# Designing a nanobody against a plasmid stabilization system protein

How does a nanobody grip a surface that mixes oily side chains, charged groups and the polar backbone of a strand? Covering hydrophobic groups is generally favorable, but polar groups stripped of water need new partners. This is the problem posed by the helix-and-strand site on our target, a plasmid stabilization system protein from the Patescibacteria group.

Target sequence: MIIRSHRNFKKQFDKLTKSQKNKFKERSNIFLQDEFYPTLNNHALKGEYEGCRSINIGGDLRAIYKKSSEEILFIAIGSHSSLYG

Starting nanobody: EVQLVESGGGLVKPGGSLRLSCAASGFTFRLFVMAWFRQAPGKEREFVSAISSDGSTYYADSVKGRFTISRDNAKNSLYLQMNSLRAEDTAVYYCAAQLLEHLDISDEDEWWYWGQGTLVTVSS

Predicted complex (target, then binder):
């Protein structure tokens, strides 16, 4: 399995605070052990993110990913309003 | 807690060889991209080599053909075999880790976790 990031995710991640970046690193470790661990609130998305899933990083911060075959692609990270608003 | 611990540094004559090791813990090692960086006195830290989770390898031009990066996922360990060592290879060598495959591997700011380093001195 390969974990990749979309260029959009990288741009959004680079703008996060140090605390937010650290939170993503911690949550990614949980996600890798158990993709559907309850505190991640992992759920399928509809509309413009059809075929993607969301996980909670902390507070209002969400990461959006797409899983295929043997690859997980992180495509966006941001607040609920910045991702959907 | 994430830890990266380098070992295997030392004093070696030009033309000699050393093998560096990095023991990793606190993350799913087999899924991470692993790298070696180095920092010579008075210089910026520079990329040496990286190995992806699928085993693909990358090398800085200055070390290509002389250094070999490898990993052992069963032992959570990263290695750097350094051959034909030169005085210019004298540096503190650092182990680094990142989960995401699509990054600028030569940019030190792209890496999530770092070890404390191990000193390699190439001197007559």
């Amino acid at each position: 399995m390969i974990i990749r990031s979309h260029r959009n995710f990288k741009k959004q991640f680079d703008k996060l605070t140090k605390s937010q970046k650290n939170k993503f690193k911690e949550r990614s470790n949980i996600f890798l052990q158990d993709e559907f661990y309850p505190t991640l609130n992992n759920h399928a998305l509809k509309g413009e993110y059809e075929g993607c899933r969301s996980i909670n990083i902390g507070g209002d911060l969400r990461a959006i990913y797409k899983k295929s075959s043997e690859e997980i692609l992180f495509i966006a990270i941001g607040s609920h309003s910045s991702l959907y608003g | 807690e994430v830890q990266l611990v380098e070992s295997g540094g030392g004093l070696v004559k030009p033309g000699g060889s050393l093998r560096l090791s990095c023991a990793a813990s606190g993350f799913t090692f087999r899924l991470f991209v692993m790298a070696w960086f180095r920092q010579a006195p008075g210089k910026e830290r520079e990329f040496v080599s990286a190995i992806s989770s699928d085993g693909s390898t990358y090398y800085a031009d200055s070390v290509k053909g002389r250094f070999t990066i490898s990993r052992d996922n069963a032992k959570n360990s990263l290695y750097l075999q350094m051959n034909s060592l030169r005085a210019e290879d004298t540096a503190v060598y650092y182990c680094a880790a990142q989960l995401l495959e699509h990054l600028d591997i030569s940019d030190e700011d792209e890496w999530w976790y770092w070890g404390q380093g191990t000193l390699v001195t190439v001197s007559s």

All structures and effects here are computed predictions, and real binding may differ. Each step mutates the binder and is compared with the best design so far.

1. Binder L31, in CDR1, rests against target M1 and L32, so what does a charge do here, with L31K? Predicted affinity is about the same, and the starting design stays. Lysine keeps the contact with L32 but loses M1. Its long hydrocarbon stem may partly stand in for leucine.

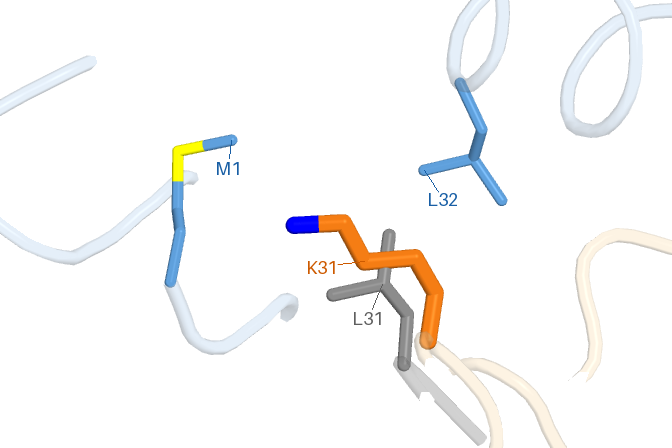
L31K, with the old side chain in gray, the new one in orange, and target M1 and L32 in blue. Throughout, dashed lines are the polar contacts of just the one model drawn; the description keeps to bonds found in a majority of the models.

2. In CDR3, H102 lies against target R4 and hydrogen-bonds to it. What follows from H102I? Expected affinity hardly moves, so histidine remains. Isoleucine finds no steady partner. Elsewhere, binder G26 gains a backbone hydrogen bond to target N29 and binder L103 meets target K10, while binder D54 and E101 stop packing against target I2. These shifts may offset one another.

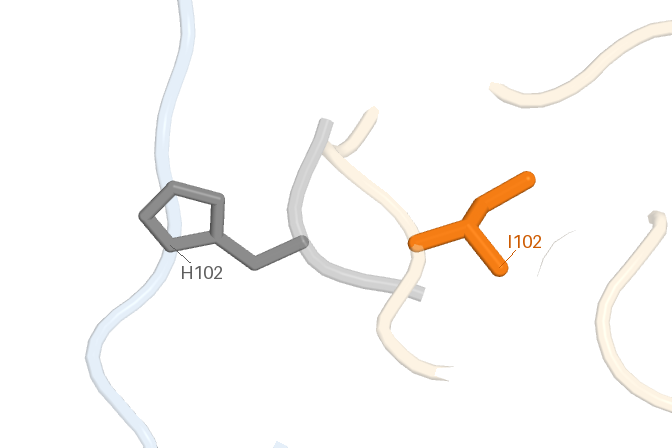
H102I, with the old binder laid onto the new pose and no target residue near enough to draw.

3. Binder L100 sits against target S5, F9 and F74. How does its isomer fare, in L100I? The mutation is expected to reduce affinity greatly and is dropped. No reliable bound arrangement emerges. Isoleucine branches next to the backbone, which may be the wrong shape for reaching these aromatic rings.

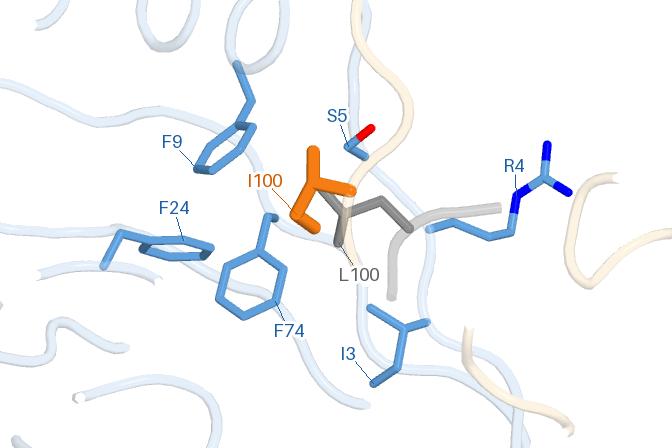
L100I among target I3, R4, S5, F9, F24 and F74.

4. What if that leucine, beside target S5, F9 and F74, is shortened by L100V? Again predicted affinity falls steeply, and leucine stays. The binder cannot be placed with confidence. Valine shares isoleucine's early branch, suggesting that hydrophobicity needs the proper reach and shape.

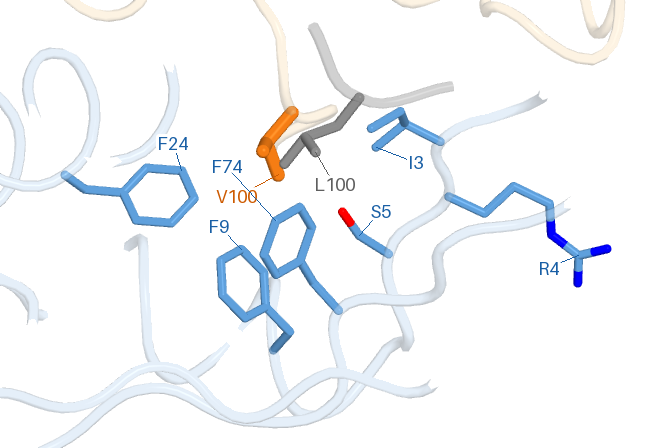
L100V among target I3, R4, S5, F9, F24 and F74.

5. Next door, binder L99 touches target I3 and L32. What does L99I do? A large reduction in affinity is expected, so it is set aside. The predicted complex becomes uncertain. Moving the branch perhaps disturbs the fit between the target's strand and helix.

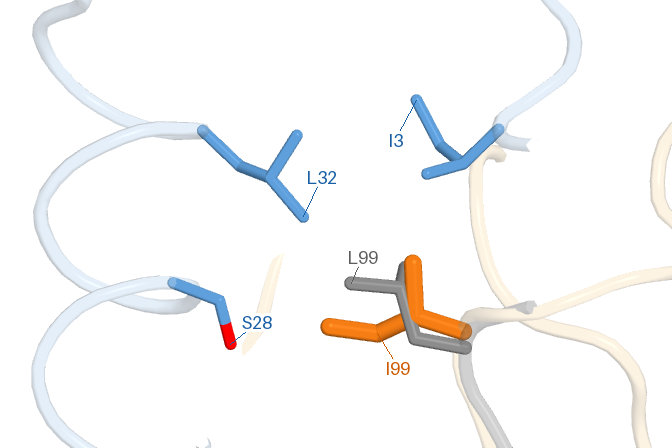
L99I near target I3, S28 and L32.

6. Binder W112, also in CDR3, leans on target F24 and K25. What happens with an acid there, W112D? It is expected to reduce affinity sharply and is discarded. There is no dependable pose to inspect. Aspartate could in principle pair with lysine, but probably cannot replace a broad ring's packing.

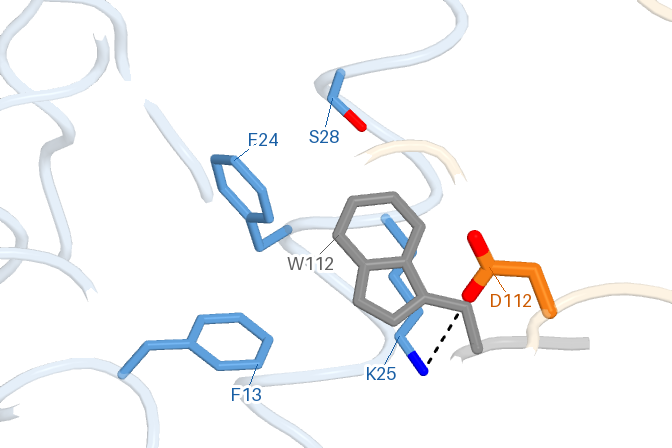
W112D near target F13, F24, K25 and S28.

7. Return to binder L31, against target M1 and L32: how does L31Y compare? This mutation is expected to enhance affinity and gives the new best design so far. Tyrosine keeps both contacts and adds target I3. Reaching further across this hydrophobic patch plausibly explains the gain.

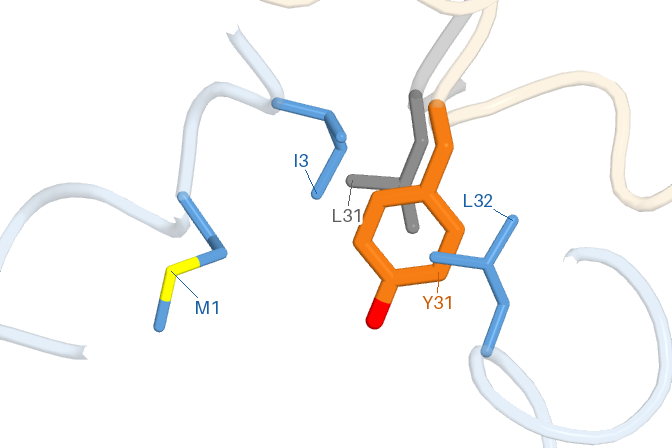
L31Y beside target M1, I3 and L32.

8. In CDR2, S53 only grazes target M1 and I2. What comes of a longer side chain, S53M? Modelled affinity drops a long way, and serine is retained. The binding arrangement is no longer well defined, so contacts offer no explanation. There may simply be too little room for methionine.

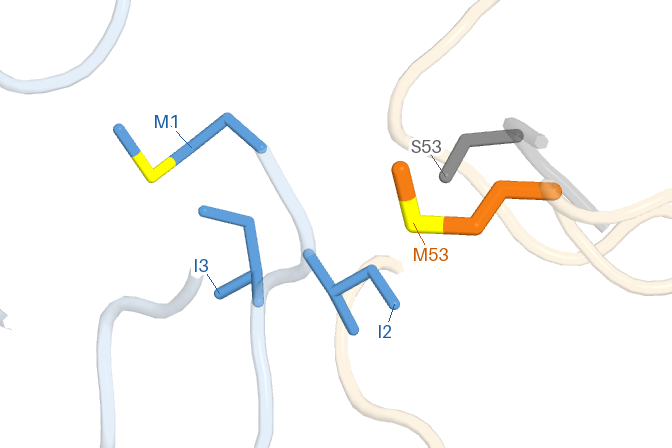
S53M near target M1, I2 and I3.

9. Suppose binder W112, on target F24 and K25, becomes aliphatic through W112L. What then? The prediction is a heavy loss of affinity, so tryptophan stays. No convincing complex forms in the model. Since leucine is uncharged, aspartate's charge is unlikely to be the whole explanation for step 6.

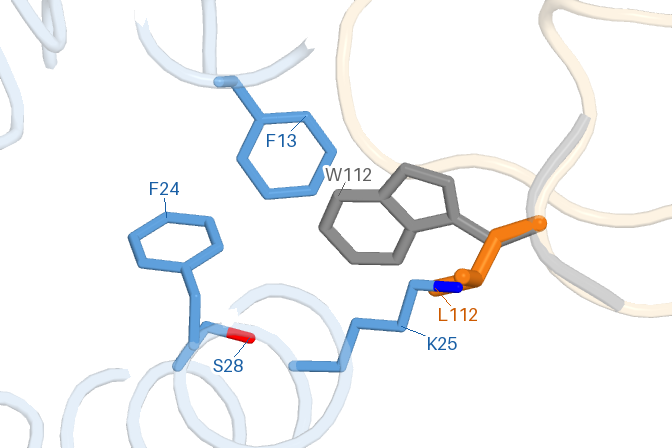
W112L laid onto the earlier design's pose, with target F13, F24, K25 and S28.

10. And how does the more compact W112V serve in place of the ring on target F24 and K25? It too is expected to reduce affinity severely and is left behind. The binder's placement is again doubtful. Together, the replacements suggest a need for tryptophan's large, flat surface.

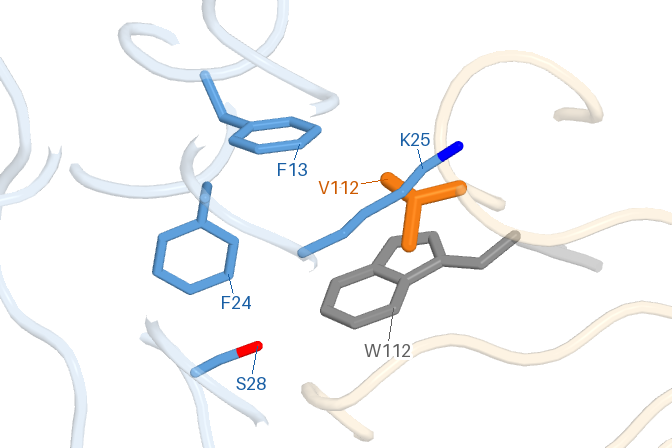
W112V near target F13, F24, K25 and S28.

11. Binder L100 contacts target S5, F9 and F74. What does an aromatic ring do here, with L100F? It is expected to enhance affinity greatly, and joins Y31 in the best design so far. Phenylalanine holds the old contacts and adds target I3, R4 and F24. It appears to fill an aromatic-lined hollow that leucine only partly occupies.

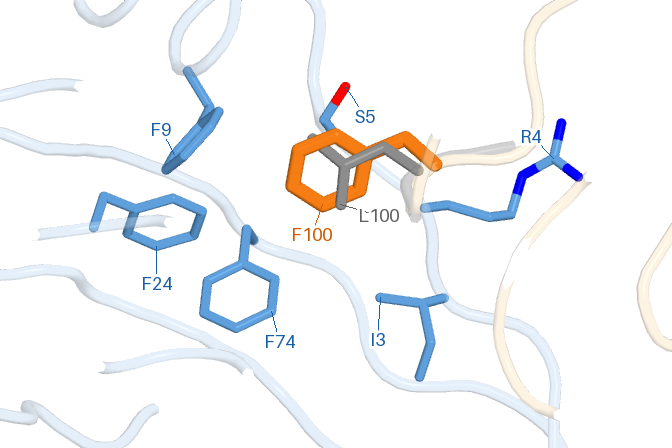
L100F among target I3, R4, S5, F9, F24 and F74.

12. With binder F100 touching target I3, R4, S5, F9, F24 and F74, what about a larger ring, F100W? Computed affinity declines, and phenylalanine is kept. Tryptophan meets the same residues, but binder Y113 loses its contact with target K25. The extra bulk may nudge the rest of CDR3 out of place.

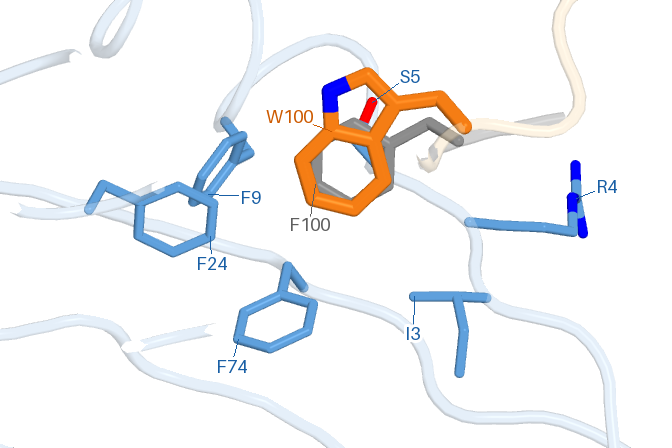
F100W among target I3, R4, S5, F9, F24 and F74.

13. In the best design so far, binder H102 no longer has a steady target contact. Does H102N matter? An enhancement of affinity is expected, and the mutation is carried forward. Asparagine lies against target R4 and hydrogen-bonds to the backbone of target S5. Its short amide seems suited to a bond that isoleucine's side chain cannot make and histidine does not achieve.

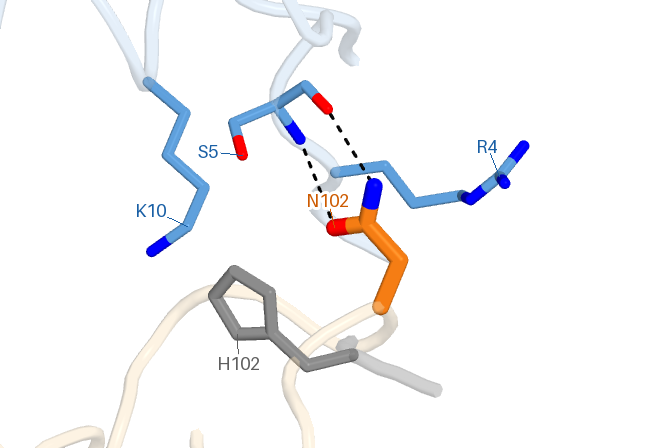
H102N near target R4, S5 and K10.

14. Now that N102 is present, what does the reversal F100L do, replacing the ring that touches target I3, R4, S5, F9, F24 and F74? It is expected to reduce affinity, so F100 stays. Leucine merely brushes most of these residues and misses F24. Binder Y31 also loses its packing with target I3, as does N102 with target R4, suggesting that the ring helps seat its neighbors.

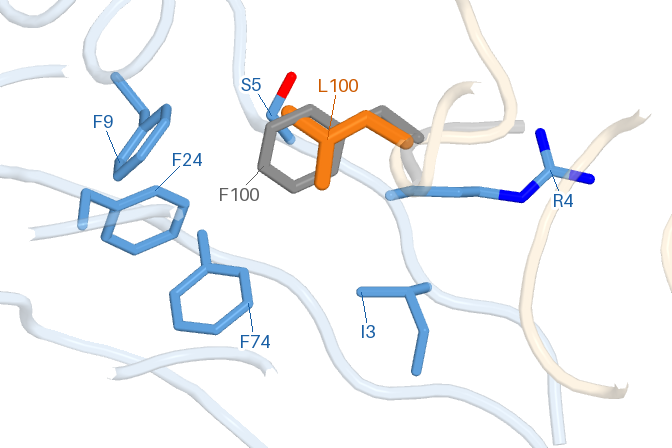
F100L among target I3, R4, S5, F9, F24 and F74.

15. Binder E101 touches target I2 and shares a backbone-to-backbone hydrogen bond with target I3. What does removing its charge through E101N change? Predicted affinity holds roughly level, and glutamate remains. Asparagine preserves both interactions and adds a hydrogen bond to the I3 backbone, while binder D54 regains target I2. The main-chain pairing probably matters more than the side chain.

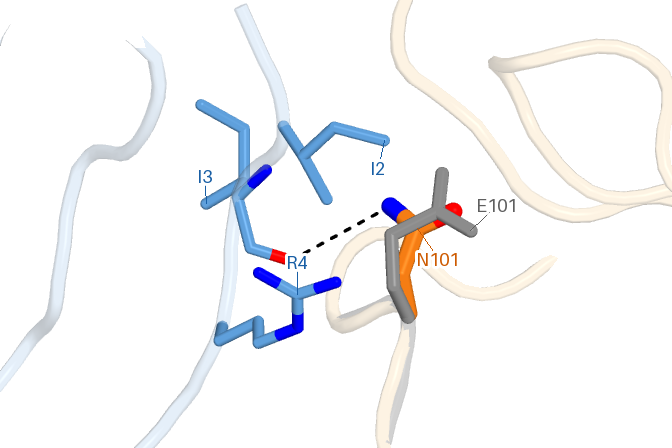
E101N beside target I2, R4 and I3.

16. In CDR1, T28 contacts target L32 and makes a backbone hydrogen bond to target N29. How does T28P fare? No real change in affinity is expected, and threonine is kept. Proline, which has no backbone NH, rests against both residues without the bond, and binder Y31 loses target I3. The new packing may balance these losses.

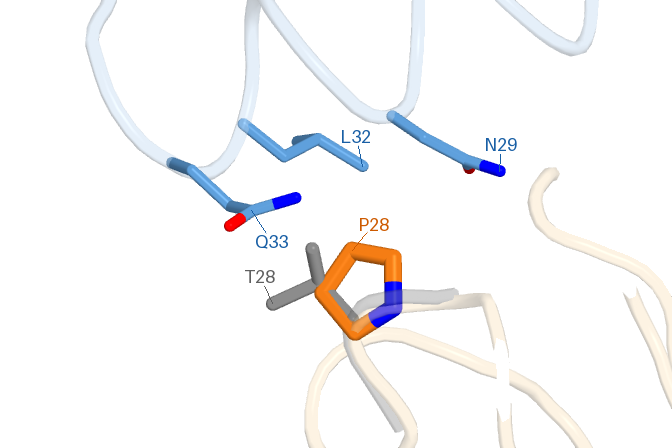
T28P near target N29, L32 and Q33.

17. What if binder F100, surrounded by target I3, R4, S5, F9, F24 and F74, takes a polar ring through F100H? Expected affinity is far lower, and the mutation is rejected. Histidine hydrogen-bonds to S5 but packs only against S5, F9 and F74, and binder Y31 parts from target I3. The bond apparently cannot repay the lost packing and the cost of burying polar atoms.

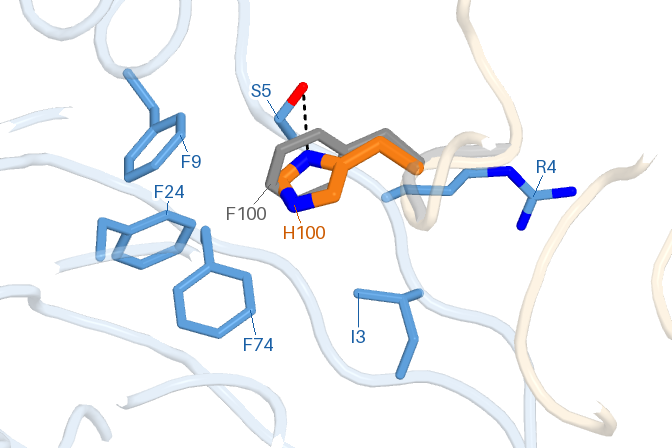
F100H among target I3, R4, S5, F9, F24 and F74.

18. Binder Y31 spans target M1, I3 and L32. What happens without its ring, in Y31I? Affinity is predicted to stay much the same, so tyrosine remains. Isoleucine keeps I3 and L32 but not M1, and binder L99 loses target L32. Reaching I3 may therefore count for more than aromaticity, at least in this background.

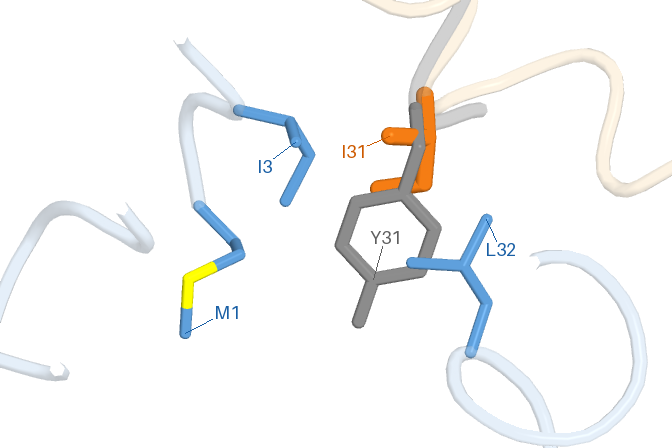
Y31I beside target M1, I3 and L32.

The best design overall carries L31Y+L100F+H102N, with a confidently modelled interface and a predicted affinity far above that of the start.

Final nanobody: EVQLVESGGGLVKPGGSLRLSCAASGFTFRYFVMAWFRQAPGKEREFVSAISSDGSTYYADSVKGRFTISRDNAKNSLYLQMNSLRAEDTAVYYCAAQLFENLDISDEDEWWYWGQGTLVTVSS

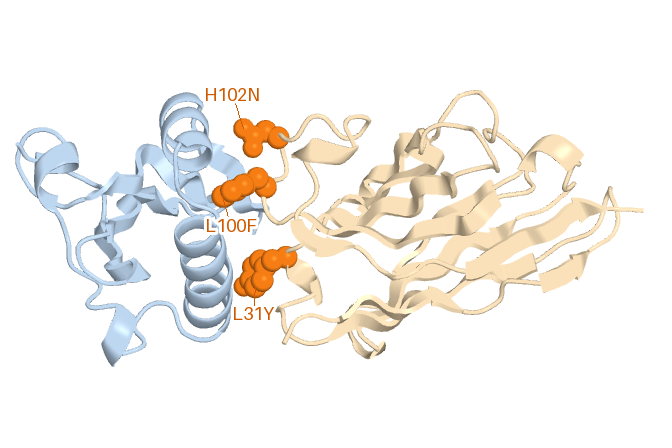
The final complex, with the target in pale blue, the binder in pale orange, and the side chains changed by L31Y+L100F+H102N as orange spheres.

So what does this target want from a binder? The predictions favor closely fitted hydrophobic side chains in CDR3: phenylalanine at 100 against target F9, F24 and F74, leucine at 99 against target I3 and L32, and tryptophan at 112 against target F24 and K25. Along the target's strand, they favor main-chain pairing from binder position 101 and a small amide at 102 that reaches the backbone of target S5. In CDR1, tyrosine or isoleucine at 31 can cover target I3 and L32, and position 28 accepts threonine or proline.

The predictions argue against branching next to the backbone at binder positions 99 and 100, a larger or more polar ring at 100, smaller nonaromatic residues at 112, and methionine at 53. At the center of this interface, hydrophobic residues appear far from interchangeable, and shape matters as well as oiliness.